The target is the GGDEF domain of the cyclic di-GMP phosphodiesterase NbdA from Pseudomonas aeruginosa.

Target sequence: KGLAVMFLDLDHFKRINDSLGHDSGDQLLKIVSERIRSVLRDSDVVARFAGDEFCVLADLTQDHEAHILSQRLMQKMKEPIALDGRTLVMTASVGVSLYPNDGEQCEELLKNAGLALHQSKACGRNNAQFFSR

Starting minibinder: MPLTPDEERKGRAVAYLAIIVGILIYKLMPDDASPEERERIKREIYEARDEKARELGLEFEDYLFIKIRN

Modelled complex:
């Protein structure tokens, strides 16, 4: 039992968006948002923090559920996207913090999920990292 | 099209609010609560959610989807 706080970043979104134009980039982000919701339960929350960054909040009954969810999110993001007559394939990086073990307050949980996301990118993107002290 | 500053602020506020509600559920909702006790605790949590949402500058339509499972 607990809560997972996840940041999900689209790998290389700026490069992709620059190649497609901003109108197509907005459509891409809408598709991504719909994909994230398709993996989540009704009680789970997704919020967009920045252009290509999403925050996911999920209630957990068991600790291994956060790992499973992060893998499902990454796999869903890899599905090809048909946009403007093209087929795009992209990946995502995920950083996870777990309440209460990784923080007892919202600010700490968000900070630690962000640090884990940074580690995911440093480790080569297209992976999920859980915060560790 | 990038998010406006207000849209970014609201997204962060919604995430913050959802985390607060999740923490309250963890702290306040026993696994074995009776249906009556569960409804009372849900009402308390929703009252706290609404108060915090006001502090964060959110309108109800911004966060109405943040709900406690039945």
């Amino acid at each position: 039992k607990g809560l997972a706080v996840m940041f999900l970043d689209l790998d290389h979104f700026k490069r992709i968006n620059d190649s497609l134009g901003h109108d197509s980039g907005d459509q891409l982000l809408k598709i991504v948002s719909e994909r994230i919701r398709s993996v989540l339960r009704d009680s789970d929350v997704v919020a967009r923090f920045a252009g290509d960054e999403f925050c996911v909040l999920a209630d957990l009954t068991q600790d291994h559920e956060a790992h499973i969810l992060s893998q499902r999110l990454m796999q869903k993001m890899k599905e090809p996207i048909a946009l403007d007559g093209r087929t795009l394939v992209m990946t995502a990086s995920v950083g996870v913090s777990l309440y209460p073990n990784d923080g007892e307050q919202c600010e700490e949980l968000l900070k630690n999920a962000g640090l884990a996301l940074h580690q995911s990118k440093a480790c080569g993107r297209n992976n999920a990292q859980f915060f560790s002290r | 099209m990038p998010l406006t500053p207000d849209e970014e602020r609201k997204g962060r506020a919604v995430a913050y609010l959802a985390i607060i509600v999740g923490i309250l559920i963890y702290k306040l909702m026993p696994d074995d609560a009776s249906p009556e006790e569960r409804e009372r605790i849900k009402r308390e949590i929703y009252e706290a959610r609404d108060e915090k949402a006001r502090e964060l500058g959110l309108e109800f339509e911004d966060y109405l989807f943040i709900k406690i499972r039945n």

Every structure and every effect on binding here is a computational prediction, with nothing measured.

## Variant 1: M1H

We begin with M1H, at the binder's N-terminus, where the methionine's backbone hydrogen-bonds to target D26. This variant is one to drop: it is predicted to bind far worse than the starting design, which remains our template, the design we build on.

Histidine keeps that bond, rests against D26 and adds a backbone bond to target R48. Binder F65 leaves target V45, but little here explains so large a loss.

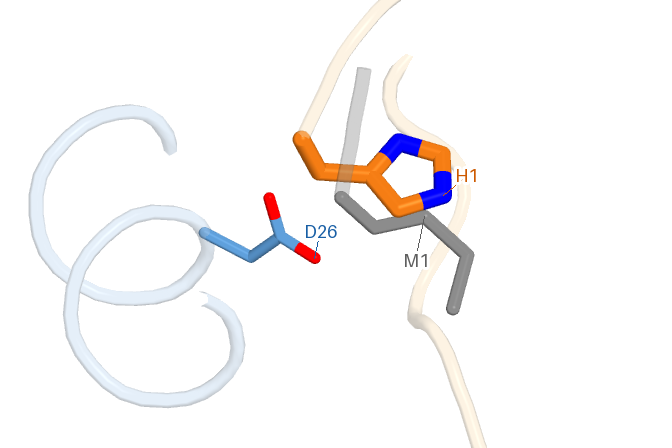
M1H beside target D26, with the old side chain in gray, the new one in orange and the target residue in blue. Throughout, dashed lines are the polar contacts of just the one model drawn; the description keeps to bonds found in a majority of the models.

## Variant 2: M1R/R12M

Now we pair M1R with R12M, replacing the methionine at target D26 and a helix arginine that lies against target F49. Introducing both sharply decreases predicted affinity.

R1 keeps the backbone bond and touches target H22, and M12 still meets F49. Elsewhere, binder D31 loses its salt bridge to target K1. We cannot say which change is responsible.

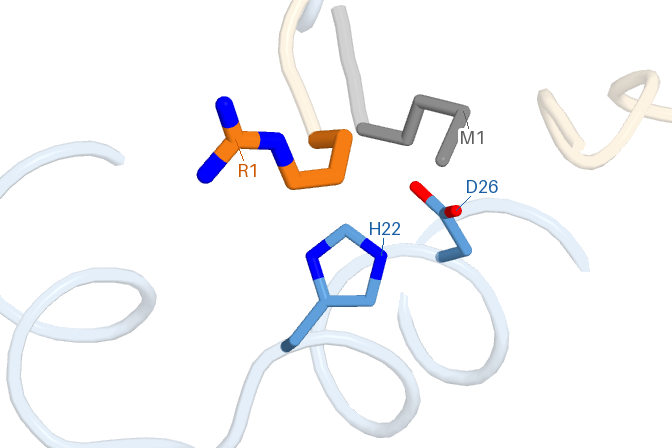
M1R with target H22 and D26.

## Variant 3: I23E

I23E puts a glutamate on the binder's first helix, where isoleucine rests against target Y99. The predicted outcome is a large loss of affinity.

The binder can no longer be placed reliably, so we have no new contacts to read. A likely reason is the cost of burying a charge where a hydrophobic side chain sat.

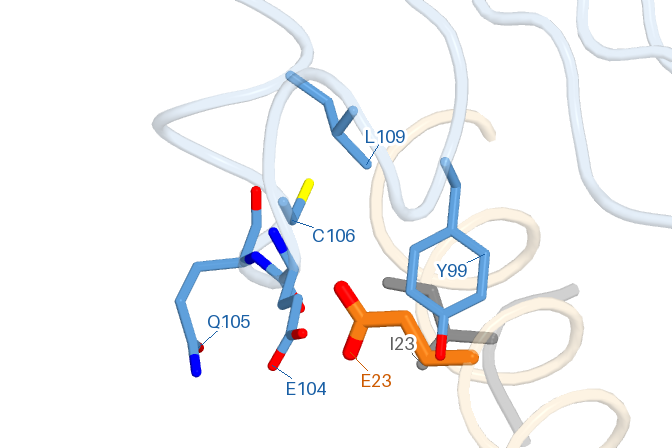
I23E with target Y99, E104, Q105, C106 and L109.

## Variant 4: E8W

Earlier in that helix, E8W replaces a glutamate that only grazes target F49 and A50. Set against the template, its computed affinity comes out far behind.

Tryptophan finds no stable partner, and the binder shifts. Its M1 loses target D26, and its L3 loses target R48 and A50. The bulky ring may unseat the N-terminal loop.

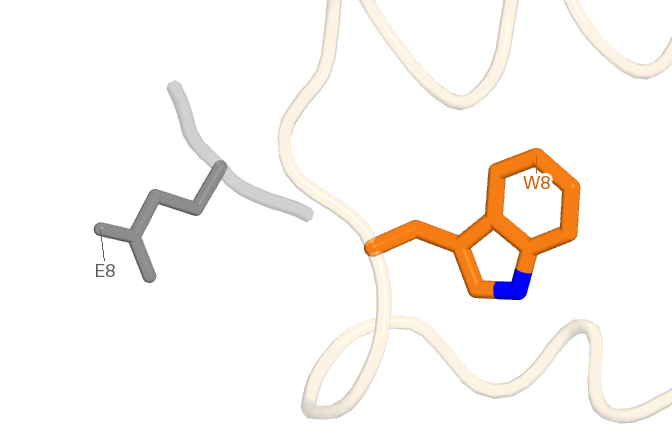
E8W, with the old binder laid onto the new pose and no target residue near enough to draw.

## Variant 5: M1H/Y26D

Here M1H, by target D26, comes with Y26D, which replaces a tyrosine lying across target K1, G2, Y99 and P100. We drop this variant, as it is predicted to bind far worse.

The new aspartate touches and hydrogen-bonds to Y99 alone, while histidine moves to target N17, H22, G25 and R48. Since M1H already costs a lot by itself, we learn little about the aspartate.

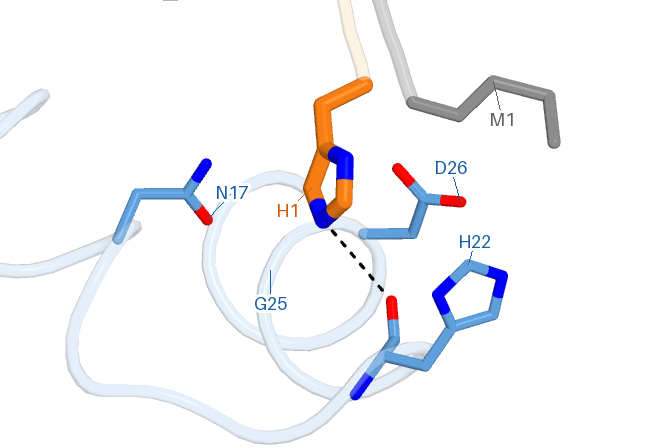
M1H with target N17, H22, G25 and D26.

## Variant 6: M1Q

M1Q puts glutamine in place of the methionine bonded to target D26. Introducing it decreases modelled affinity.

Glutamine hydrogen-bonds to target N17 and H22, but binder D31 and F65 lose their partners, K1 and V45. Exposed hydrogen bonds compete with water, so they may not repay those losses.

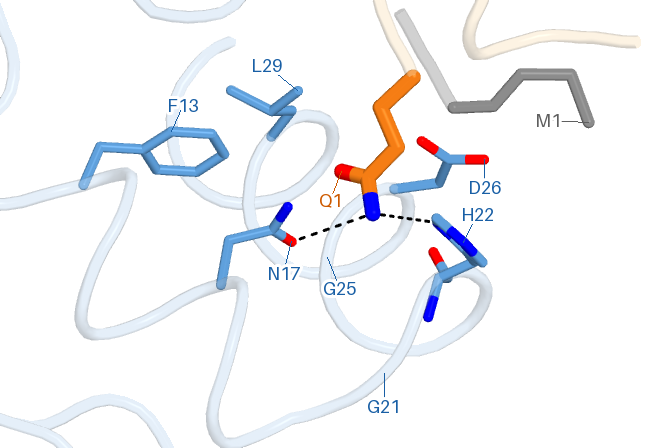
M1Q among target residues including N17, H22, G25 and D26.

## Variant 7: A18G

In the middle of the first helix, A18G removes a methyl group that sits against target V45 and L57. The prediction is a gain of affinity, and this becomes the template.

Glycine just brushes L57, and no new contact appears. Glycine usually destabilizes a helix, so perhaps the fit here is close enough that the extra room outweighs that cost.

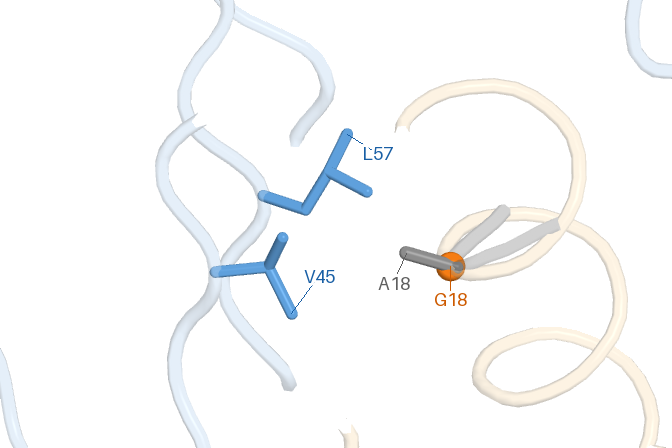
A18G with target V45 and L57.

## Variant 8: G18A/I19V

G18A/I19V restores the methyl near target L57 and shortens an isoleucine that reaches target L3, V5, L57, C106 and L110. Its predicted affinity comes out behind the template's.

Alanine meets L57 again, valine loses target L3, and binder M1 lets go of target D26. Undoing the glycine could account for the decline, though valine is never tested alone.

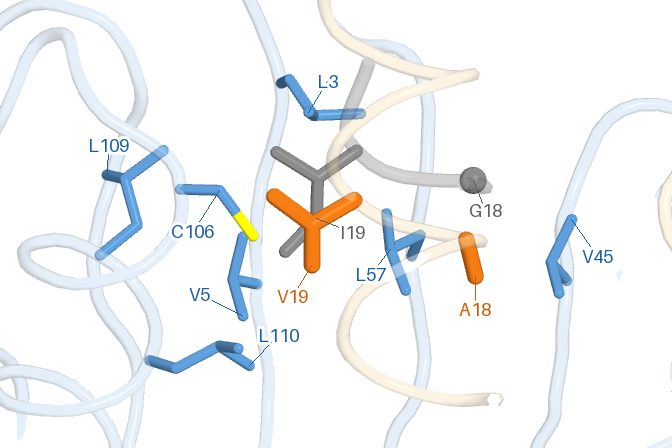
G18A/I19V with target L3, V5, V45, L57, C106, L109 and L110.

## Variant 9: I25Y

I25Y replaces a helix isoleucine that makes only glancing contact with target K1 and D59. The variant brings no predicted gain and no loss, so the template stays.

Tyrosine merely skims D59. This position seems to lie at the rim, with room for either side chain.

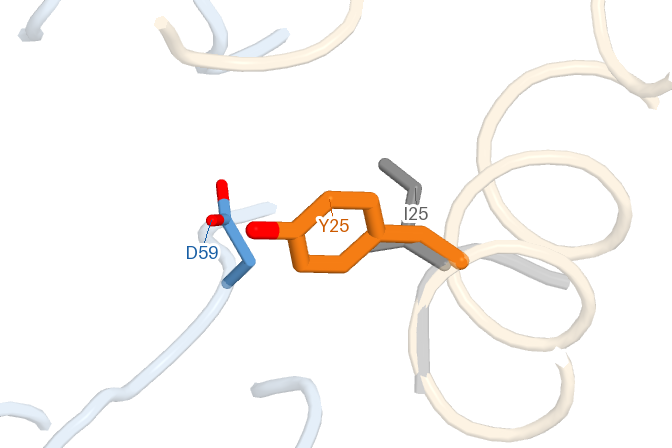
I25Y beside target D59.

## Variant 10: I19T/I25Y

Next, that rim change joins I19T, at the isoleucine touching target L3, V5, L57, C106 and L110. Introducing the pair leaves expected affinity about unchanged, and we keep neither.

Threonine retains only C106, while Y25 reaches target K1. Binder E8 settles against target F49 and A50, and binder R12 forms a salt bridge with target E53. These gains may offset the lost packing.

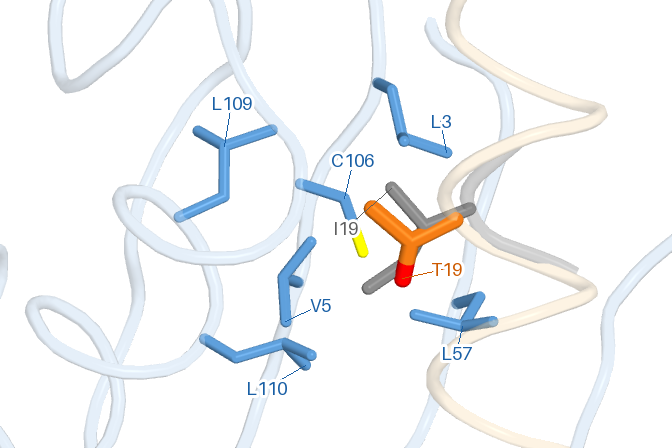
I19T with target L3, V5, L57, C106, L109 and L110.

## Variant 11: M1Y/L3M

Back in the N-terminal loop, M1Y/L3M replaces the residues touching target H22 and D26, and R48 and A50, respectively. The predicted outcome is a loss of affinity.

Tyrosine reaches target F13, N17, L29 and G51, and methionine spreads from R48 to G51. But the binder shifts, and its A15 leaves target C55. The loop may be gaining contacts at the helix's expense.

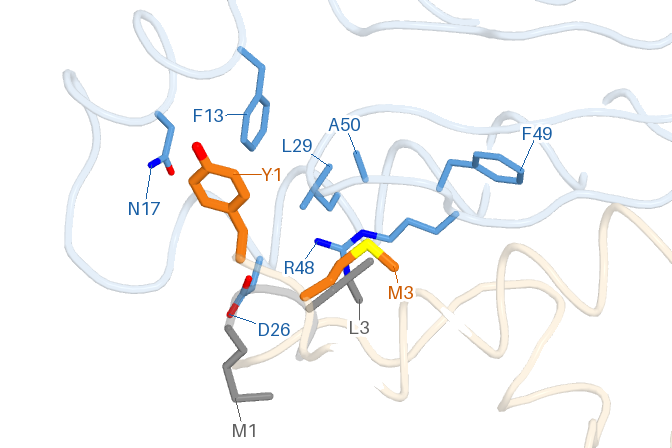
M1Y/L3M with target F13, N17, D26, L29, R48, F49 and A50.

## Variant 12: I25Y/Y26A

I25Y/Y26A adds the rim tyrosine near target K1 and D59 and removes the ring covering target K1, G2, Y99 and P100. Its computed affinity comes out slightly ahead, so both changes join A18G in the template.

Y25, A26 and M29 of the binder all rest against K1, and A26 still reaches Y99. Because I25Y alone was neutral, the benefit probably comes from the smaller residue at 26, or from the pairing.

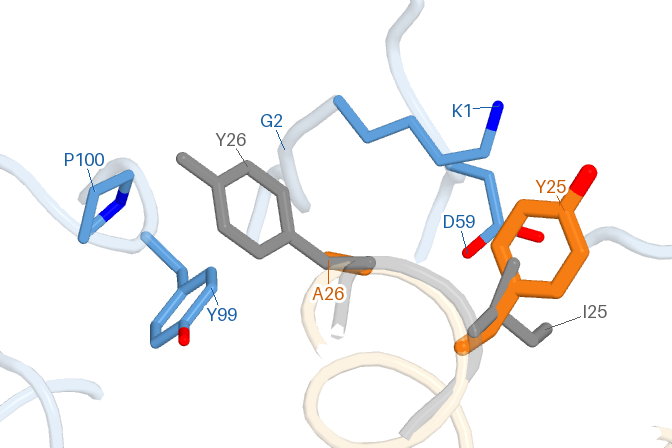
I25Y/Y26A with target K1, G2, D59, Y99 and P100.

## Variant 13: E8Q/G18W

E8Q/G18W alters two light contacts, the glutamate's with target F49 and A50 and the glycine's with target L57. This one is predicted to bind worse, and we drop it.

Glutamine only grazes F49. Tryptophan covers target L3, V45 and L57 through D59, and hydrogen-bonds to the S43 backbone. Yet binder V14 and A15 lose target A47 and C55. The ring may prop the helix away, although the two changes are not separated.

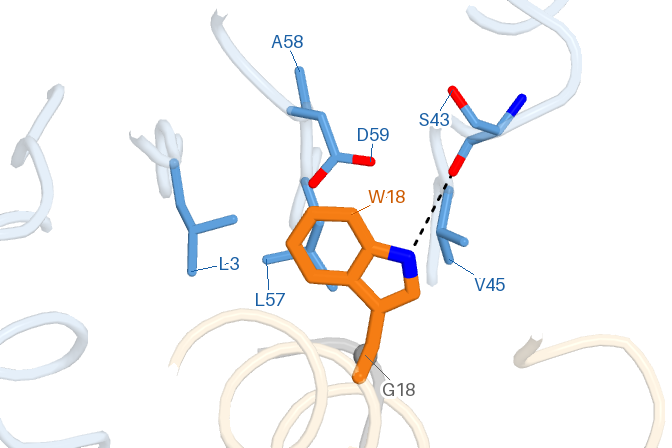
G18W with target L3, S43, V45, L57, A58 and D59.

## Variant 14: M1H

We now make M1H on the current template, where methionine touches target D26 and bonds to it through the backbone. Introducing it leaves predicted affinity essentially unchanged, and methionine stays.

Histidine preserves both interactions. The same change was very costly in the starting design, so its effect appears to depend on the rest of the interface.

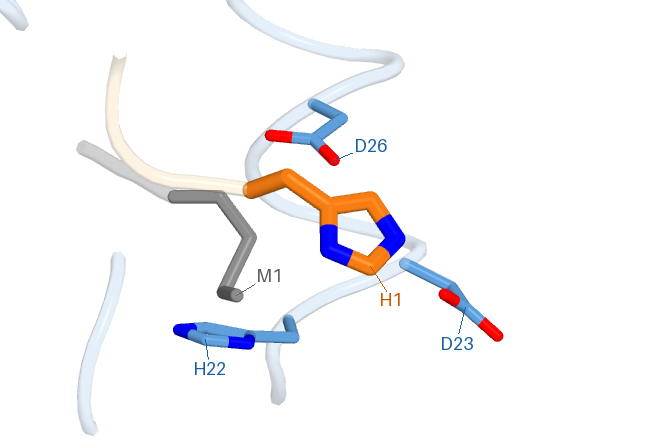
M1H with target H22, D23 and D26.

## Variant 15: A15F/A26D

A15F/A26D replaces two helix alanines, the first against target F49 and C55, the second against target K1 and Y99. The prediction is a loss of affinity.

Phenylalanine adds partners including target V5, L57 and L110, and aspartate hydrogen-bonds to Y99. However, binder V14 leaves target A47, and binder positions 25, 26 and 29 stop packing against K1. Crowding at 15, charge at 26, or both could be responsible.

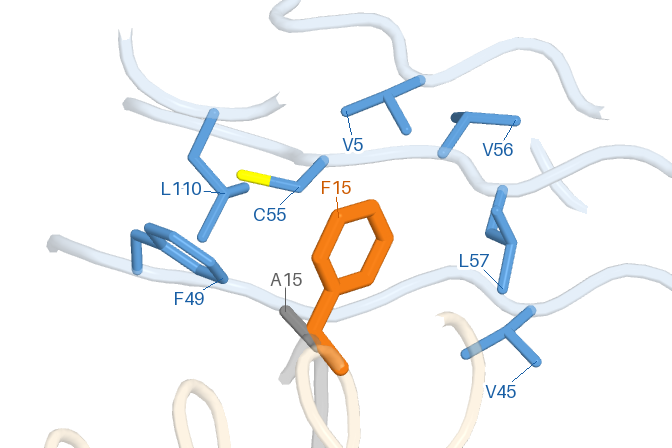
A15F with target V5, V45, F49, C55, V56, L57 and L110.

## Variant 16: I19T

Here I19T comes alone, replacing the isoleucine among target L3, V5, L57, C106 and L110. Against the template, its modelled affinity comes out slightly ahead, and we carry it forward.

Threonine again touches only C106, but binder I20 and I23 now meet C106 too, and binder Y16 reaches L110. A smaller residue may let its neighbours settle closer. That seems to depend on context, since I19T/I25Y was neutral with Y26 present, and valine was part of a losing pair.

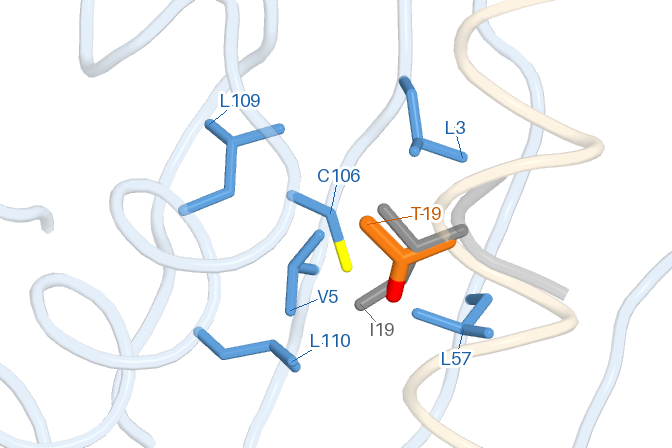
I19T with target L3, V5, L57, C106, L109 and L110.

## Variant 17: E8I/Y16F

E8I/Y16F replaces a glutamate resting on target A50 and a tyrosine that touches target C106, E107 and L110, with a hydrogen bond to E107. We see no predicted gain and no loss, so the template stands.

Isoleucine meets target F49. Phenylalanine keeps C106 and E107 but gives up L110 and the hydrogen bond. That bond looks dispensable, unless the isoleucine compensates.

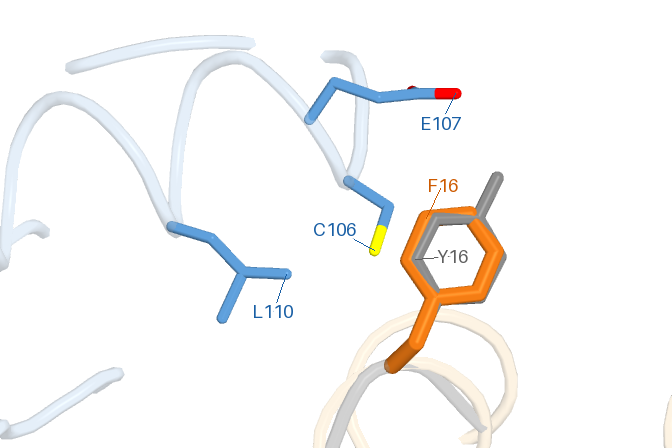
Y16F with target C106, E107 and L110.

## What this target wants

The best design carries A18G/I19T/I25Y/Y26A. It is predicted to bind far better than the start, with a confidently modelled interface.

Final sequence: MPLTPDEERKGRAVAYLGTIVGILYAKLMPDDASPEERERIKREIYEARDEKARELGLEFEDYLFIKIRN

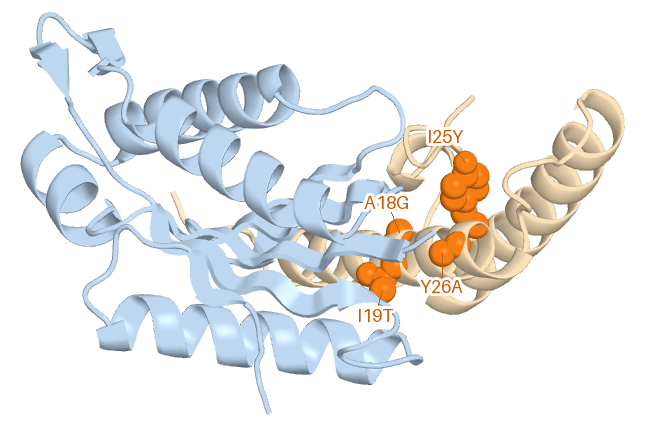
The final complex, with the target pale blue, the binder pale orange and the side chains that differ from the start as orange spheres.

The predictions favor a helix that lies close against a largely hydrophobic surface. On the binder, that means alanine at 15 against target F49 and C55, glycine at 18 near target L57, and, by slight margins, threonine at 19 and alanine at 26 paired with tyrosine at 25.

Larger binder side chains surround these: an aromatic at 16 by target C106 and E107, and isoleucines at 20 and 23 on C106, the latter also reaching Y99 and L109. At one end, binder M1 and L3 hold target D26 and R48 through A50, with binder R12 on F49. At the other, binder Y25, A26, M29 and an acidic D31 gather around target K1.

The predictions argue against glutamate at 23 and tryptophan at 8 and, from paired changes only, against large rings at 15 or 18 and aspartate at 26. No variant replacing M1 improves on its template. Above all, they favor keeping the whole helix seated over adding contacts at any one side chain.